Interviewer: The site on our target, PTS sugar transporter subunit IIA from Lactobacillus, mixes oily side chains with charged and polar ones. How does a binder cover the first kind without stranding the others away from water? We begin with a 93-residue minibinder.

Target: MKIEEEYLRVKISKFSELKDCVINLTRKLEPSLSREEILADIKKRDEMGDGLVSTSILIIHVIDQKIKQDTIFYITLENKISYFSVSEKNDYQLAKVILLVINPKHNLTSANHLMNFIKNK

Starting binder: QKEKRDFTKEEKNEFRQALREFLSRNKGRLRRFRERLRRGLASPEEERRFIREMAREFVEFVHRDYEFFQKLLSDEELRTLFYLAIILFFAAQ

This is the structural model for those sequences.
């Protein structure tokens, strides 16, 4: 299965706006998913611990069998936003978000832009 | 901070090869843990701990066998790339 990779630059000021952005991106990609289903998918994954992978990069997972086209969104935030990590008990300023929208039944091959995004953008 | 540039195709391929070699060496551990996850026998905390430990071991593997990447990627960057690769790998299974 070929995963799609998309770069985005967004202007948001707080985490609640990020969730709206995530829902909108996911629904455009997979219209059969409702807002409630997307939020439930995110909550289920967040209950396993936060997706904070560095001091400024957060991964958000939408994992659902309804997803037809596996996609990674590499999101650069024009303005850093505050994020409180419960697991780390600290506040972080997020600069980048990686949104994974994937079907758990698909085999994934590679994410060609991941290294560049982590290192540079 | 040494080099802020796009990686070449060859450098990306080397990372994928290092990852495949590491995963191959740990195939049994990964399979057993994946089975525990599928059966609901592993908690979220156990999953996080397993991935964190594997990421640390991956960094040590890179330092030993892929020294070139040690100069290009910090330990934090290596762990981050490993976490993402493993999350994509486990999520797809």
């Amino acid at each position: 299965m070929k995963i799609e990779e998309e770069y985005l630059r967004v202007k948001i000021s707080k985490f609640s706006e990020l969730k709206d952005c995530v829902i909108n991106l996911t629904r455009k990609l997979e219209p059969s998913l409702s807002r409630e289903e997307i939020l439930a998918d995110i909550k289920k994954r967040d209950e396993m611990g936060d997706g904070l992978v560095s001091t400024s990069i957060l991964i958000i997972h939408v994992i659902d069998q309804k997803i037809k086209q596996d996609t990674i969104f590499y999101i650069t935030l024009e303005n850093k936003i505050s994020y409180f990590s419960v697991s780390e008990k600290n506040d972080y300023q997020l600069a980048k978000v990686i949104l994974l929208v994937i079907n758990p039944k698909h085999n994934l091959t590679s994410a060609n832009h991941l290294m560049n995004f982590i290192k540079n953008k | 901070q040494k080099e802020k540039r796009d990686f070449t195709k060859e450098e990306k391929n080397e990372f994928r090869q290092a990852l495949r070699e590491f995963l191959s060496r740990n195939k049994g551990r990964l399979r057993r843990f994946r089975e525990r996850l599928r059966r609901g026998l592993a908690s979220p905390e156990e999953e996080r701990r397993f991935i964190r430990e594997m990421a640390r071991e991956f960094v040590e593997f890179v330092h030993r066998d892929y020294e070139f990447f040690q100069k290009l990627l910090s330990d934090e960057e290596l762990r981050t790339l490993f976490y993402l690769a493993i999350i994509l790998f486990f999520a797809a299974q």

Designer: Every structure and outcome here is a computer prediction, not a measurement. Each variant carries replacements in the binder and is compared with the reference, the best design so far.

Interviewer: What about K12W+L81H, in helices 1 and 4?

Designer: The starting binder has no reliable placement on the target, so its residues have no contacts to describe. This variant is expected to be a weaker binder. It also lacks a dependable pose, leaving the cause unclear.

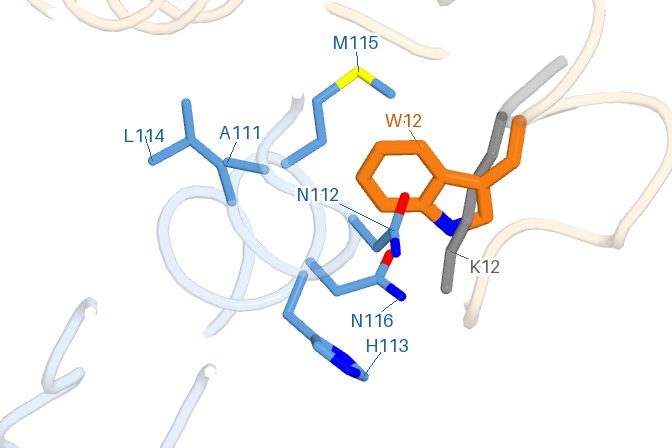
K12W, with the old side chain gray, the new one orange and target residues A111 through N116 blue. These views use one predicted model apiece and draw its polar contacts as dashes; some don't hold up in repeat predictions, and the text doesn't count them.

Interviewer: And F69G+L72I, both in helix 3?

Designer: The calculation disfavors the pair. Placement remains uncertain. Glycine often destabilizes helices, which could matter, but its effect cannot be separated from the isoleucine's.

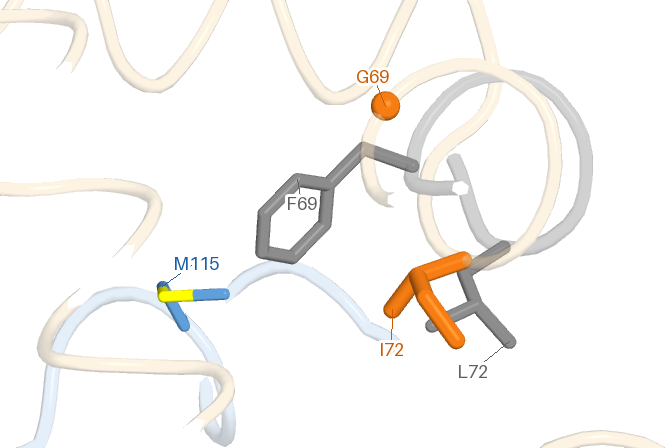
F69G+L72I, shown with target M115.

Interviewer: What does K4N+F7L do in the opening loop?

Designer: Predicted affinity is about unchanged, so the starting design stays the reference. There is still no trustworthy pose to interpret.

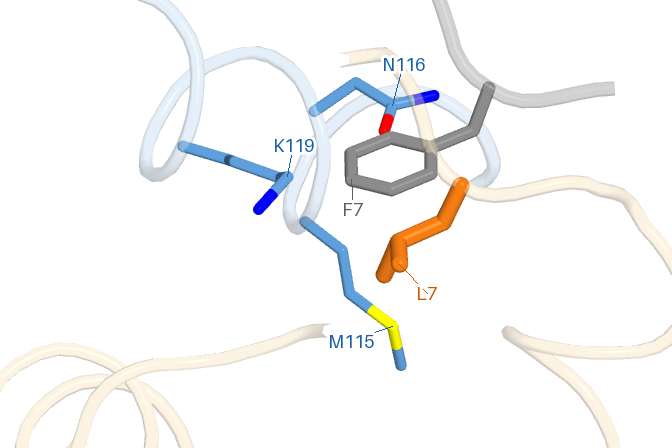
F7L, with target M115, N116 and K119.

Interviewer: How about K12Y+L88I, in helices 1 and 4?

Designer: Together they are expected to reduce affinity. One trades a charge for a ring and the other moves a branch toward the backbone, but without a settled pose neither can be blamed.

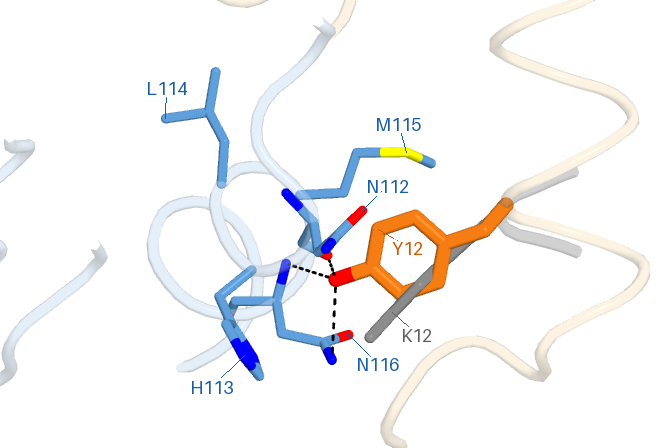
K12Y, with target residues N112 through N116.

Interviewer: E3R reverses a charge in the opening loop. What follows?

Designer: A weaker binder is expected. The placement is too uncertain to tie that to any target charge.

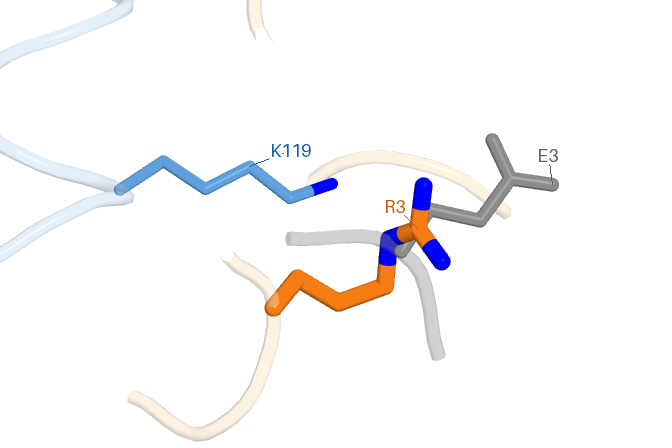
E3R and target K119, with the old binder laid onto the new pose.

Interviewer: And T80S, in helix 4?

Designer: It is disfavored by the calculation. Serine keeps the hydroxyl and drops a methyl group, but no reliable contacts show why that matters.

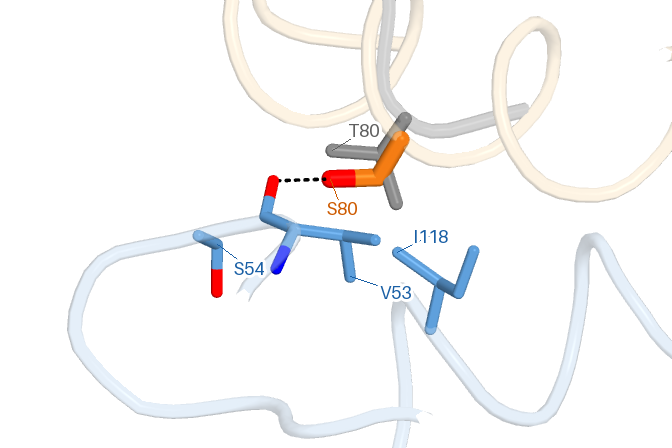
T80S, with target V53, S54 and I118.

Interviewer: What about K4F+L84A, in the opening loop and helix 4?

Designer: This pair is expected to lower affinity, and the binder again finds no definite position. The added ring, the lost charge or the shortened leucine could each contribute.

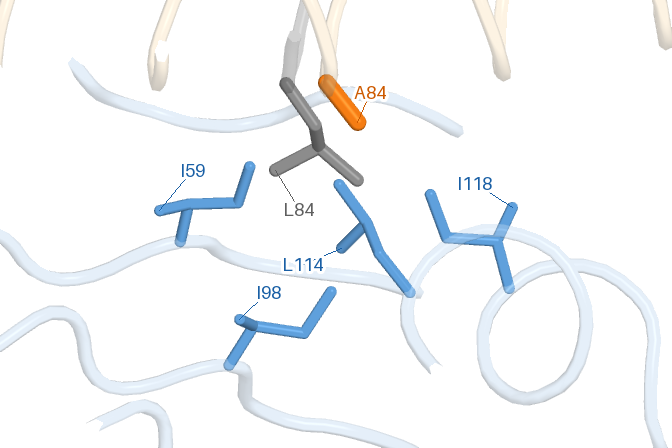
L84A, with target I59, I98, L114 and I118.

Interviewer: A91K+A92R puts two long, positive side chains in the closing loop. How does it fare?

Designer: It is expected to be a stronger binder and becomes the reference. There is now a credible pose, in which K91 hydrogen-bonds to the backbone of target N103 and H106, while R92 grazes target I63. Longer side chains may reach polar groups that alanine cannot, though the credit belongs to the pair.

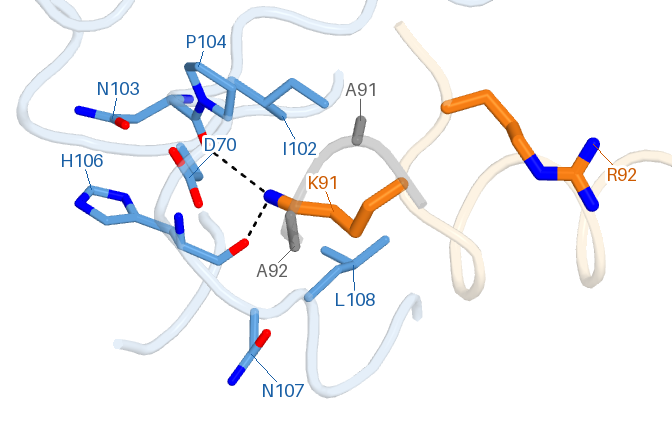
A91K+A92R, with target residues including I102, N103 and H106.

Interviewer: Then what does R92Y make of that light contact with target I63?

Designer: Predicted binding stays about level, so arginine is kept. The tyrosine hydrogen-bonds to target R45 and H61 and rests against H61, I63 and I102. Elsewhere, binder R48 loses its hydrogen bond to target S87, which may offset those gains.

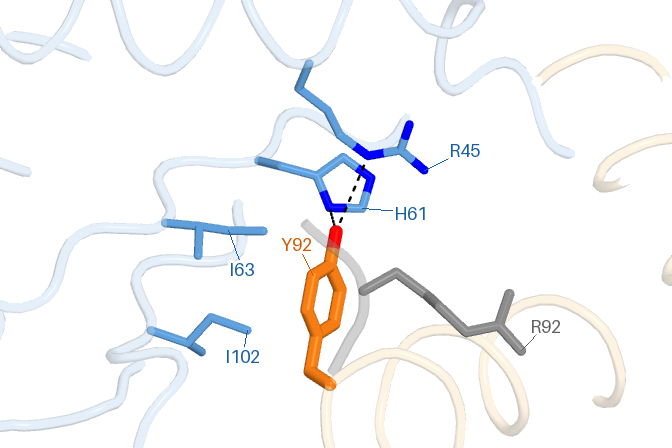
R92Y and target R45, H61, I63 and I102, with the old binder laid onto the new pose.

Interviewer: What happens with E77A, in helix 4?

Designer: E77 lies against target I118 and K119 and forms a salt bridge with that lysine. The replacement is expected to reduce affinity sharply. The binder no longer has a reliable pose, suggesting that glutamate's reach and charge help hold it in place.

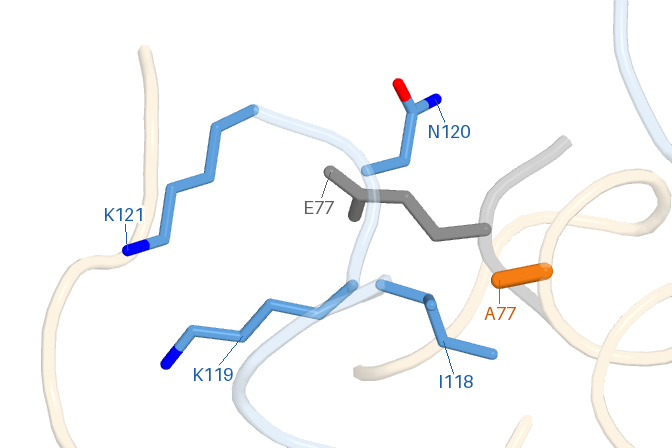
E77A, with target I118, K119, N120 and K121.

Interviewer: And F89L, further along that helix?

Designer: F89 only brushes target L108 and T109. The calculation disfavors leucine, which keeps no stable target contact, although binder R48 gains a salt bridge with target D50. The larger ring may be needed to reach this target loop.

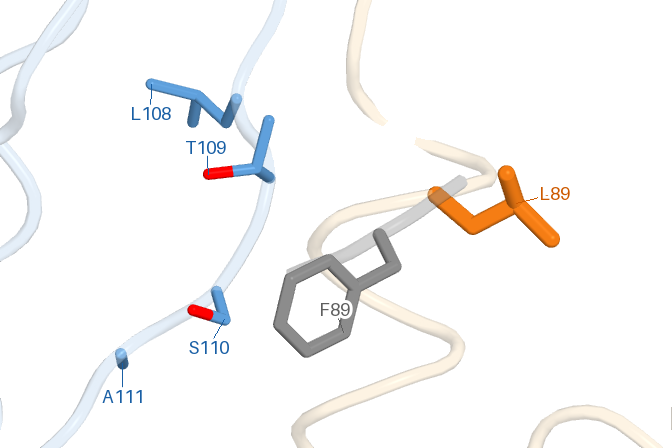
F89L, with target L108, T109, S110 and A111.

Interviewer: L81I changes only the branching of a helix 4 side chain. Does it register?

Designer: L81 sits against target L114, M115 and I118. Expected affinity hardly moves, and the reference stands. Isoleucine keeps target M115 and I118 but not L114. Binder R92 gains packing against target I102 while binder K12 loses it against target M115, perhaps an even trade.

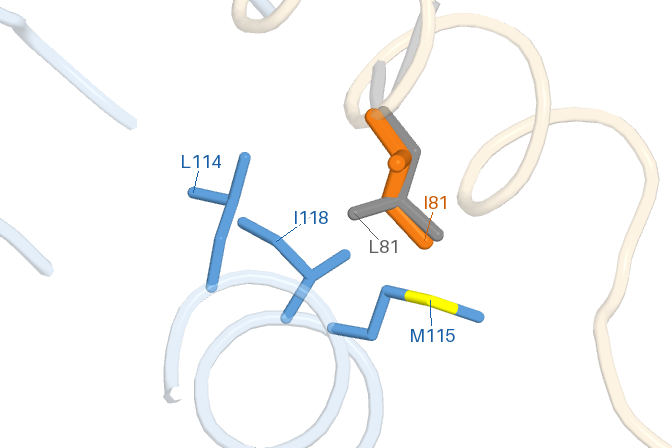
L81I, with target L114, M115 and I118.

Interviewer: What about F7L on its own?

Designer: F7 contacts target M115, N116 and K119, with a backbone hydrogen bond to N116. The variant is expected to be a much stronger binder and is the new reference. Leucine keeps that bond and the packing against M115 and K119. Binder D6 gains packing and a salt bridge with target K121, while binder E77 exchanges its salt bridge for a hydrogen bond to the backbone of target N120. A smaller hydrophobic group may let the loop settle better. Its earlier neutral showing came with K4N and before A91K+A92R, and either difference could matter.

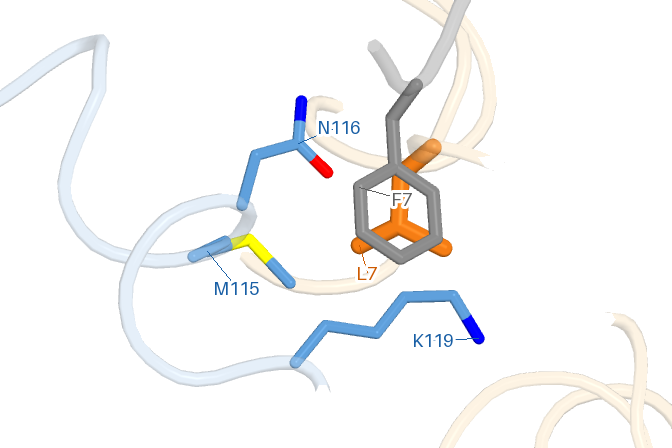
F7L, with target M115, N116 and K119.

Interviewer: D6L+E76Y replaces acids in the opening loop and helix 4. What is the result?

Designer: D6 lies against target N116 and pairs with K121, whereas E76 just skims target S54 and T55. The calculation strongly disfavors the variant, and its pose becomes uncertain. Losing the D6 salt bridge is a plausible cause, but the bulky tyrosine may contribute.

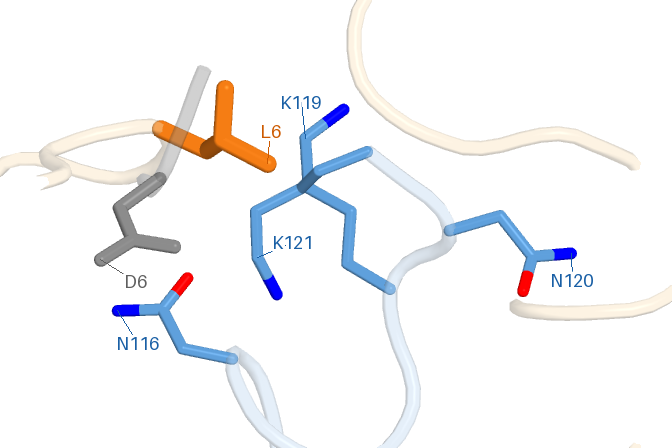
D6L and target N116, K119, N120 and K121, with the variant laid onto the earlier design's pose.

Interviewer: And F15L, in helix 1?

Designer: F15 rests on target M115. Here a much weaker binder is expected. Leucine still touches M115, and binder R5 gains a backbone hydrogen bond to target K119, but binder E77 and L81 lose their packing against target I118 and L114, respectively. The ring may help position helix 4.

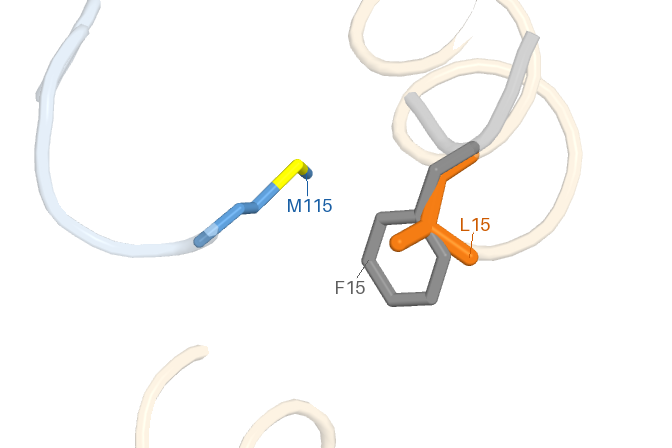
F15L, with target M115.

Interviewer: How does L73I+E77Q turn out?

Designer: L73, in the loop before helix 4, leans on target K119. E77 contacts target I118 and K119 and hydrogen-bonds to N120. The pair is expected to reduce affinity greatly. I73 has no lasting target contact, and Q77 keeps its packing but bonds to the backbone of target I118 and K119 instead. Binder D6 leaves target K121 and bonds to N120, and binder R48 loses a salt bridge with target E88. The lost charge pairs may explain the drop, though neither replacement is isolated.

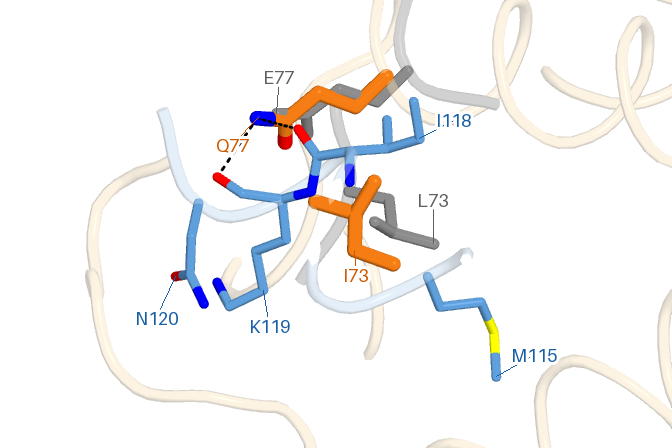
L73I+E77Q, with target M115, I118, K119 and N120.

Interviewer: What about K4D+K12Q?

Designer: K4 makes glancing contact with target K121, while K12 hydrogen-bonds to the backbone of target N112 and lies along M115. This variant is heavily disfavored by the calculation. D4 finds no steady partner, and Q12 keeps only the packing. Binder D6 loses its hold on target K121, and binder E77 its bond to the backbone of target N120. Together the replacements seem to unsettle this polar network.

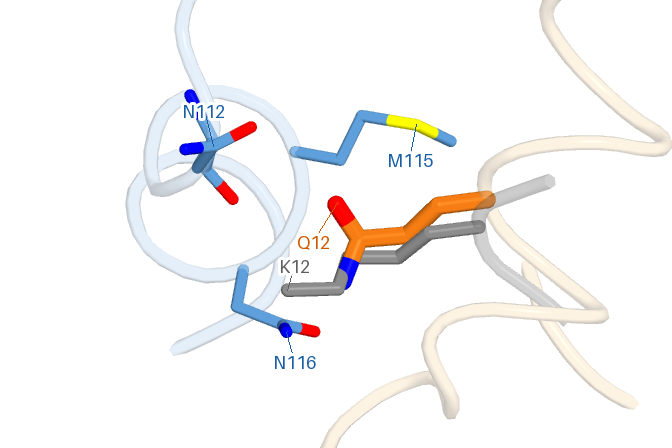
K12Q, with target N112, M115 and N116.

Interviewer: What does L81I do now that the reference carries F7L?

Designer: L81 again touches target L114, M115 and I118. This time the replacement is expected to enhance affinity, and it is carried forward. Isoleucine retains only M115 and I118, and binder R92 loses a hydrogen bond to the backbone of target H106, so the contacts do not explain the gain. Binder positions 7 and 81 both meet target M115, so the preferred shape at one may depend on the other.

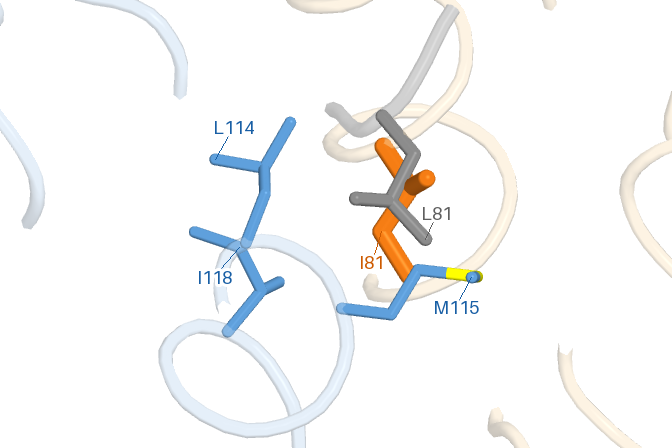
L81I, with target L114, M115 and I118.

Interviewer: And K4D alone?

Designer: In this reference, K4 rests against target K121. The variant is expected to be a far weaker binder. D4 forms a salt bridge with K121, but binder D6 loses both its bridge and its packing there, and binder E77 loses packing against target K119. New contacts from binder T80 and L84 to target V53 and I59, respectively, do not compensate. Both K4D variants break the D6 pairing, so a second acid here probably disturbs it.

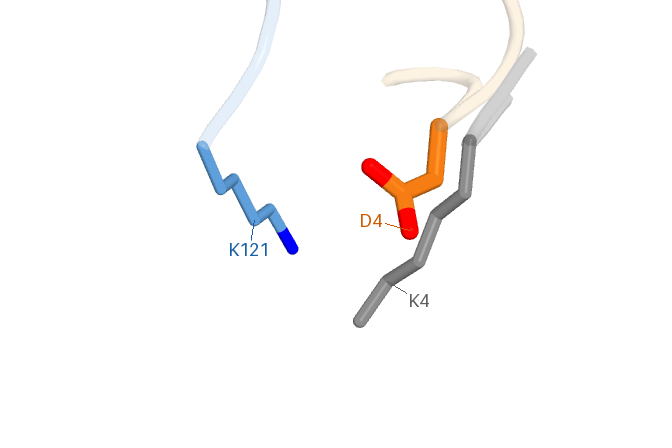
K4D, with target K121.

Interviewer: Which design comes out best overall?

Designer: The one carrying F7L+L81I+A91K+A92R. It has a confidently modelled interface and is expected to be a much stronger binder than the start.

Final binder: QKEKRDLTKEEKNEFRQALREFLSRNKGRLRRFRERLRRGLASPEEERRFIREMAREFVEFVHRDYEFFQKLLSDEELRTIFYLAIILFFKRQ

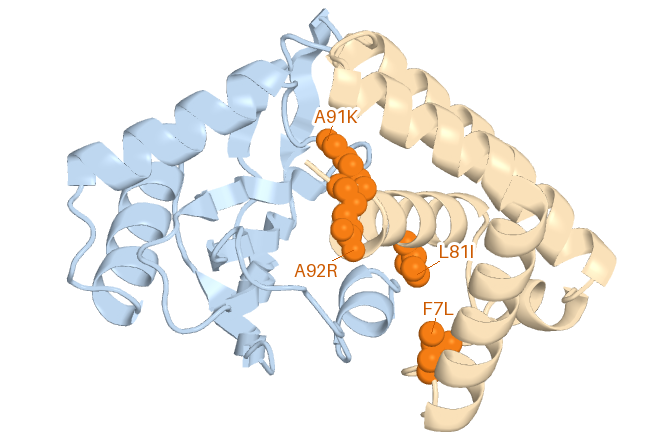
The whole final complex, with the target pale blue, the binder pale orange and side chains that differ from the start as orange spheres.

Interviewer: So what does this target want from a binder?

Designer: The predictions favor a closely fitted hydrophobic center. Binder L7, F15 and I81 gather around target M115, while binder T80, I81 and L84 cover target I118. Binder Y83, L88 and F89 extend that surface to target V53, L100 and L108, respectively. Shape matters position by position: leucine at 7, isoleucine at 81 alongside it, and phenylalanine over leucine at 15 and 89.

At the rim, they favor acids at binder 6 and 77, the first pairing with target K121 and the second meeting target K119 and N120. Binder K12 bonds to the backbone of target N112, and binder R52 pairs with target E88. Lysine and arginine at binder 91 and 92 are favored together, although their early contacts do not persist and K91 ends up near the like charge of target R45.

The predictions argue against removing those acids, shrinking those phenylalanines or putting aspartate at binder 4, where a new salt bridge comes at the cost of an existing one.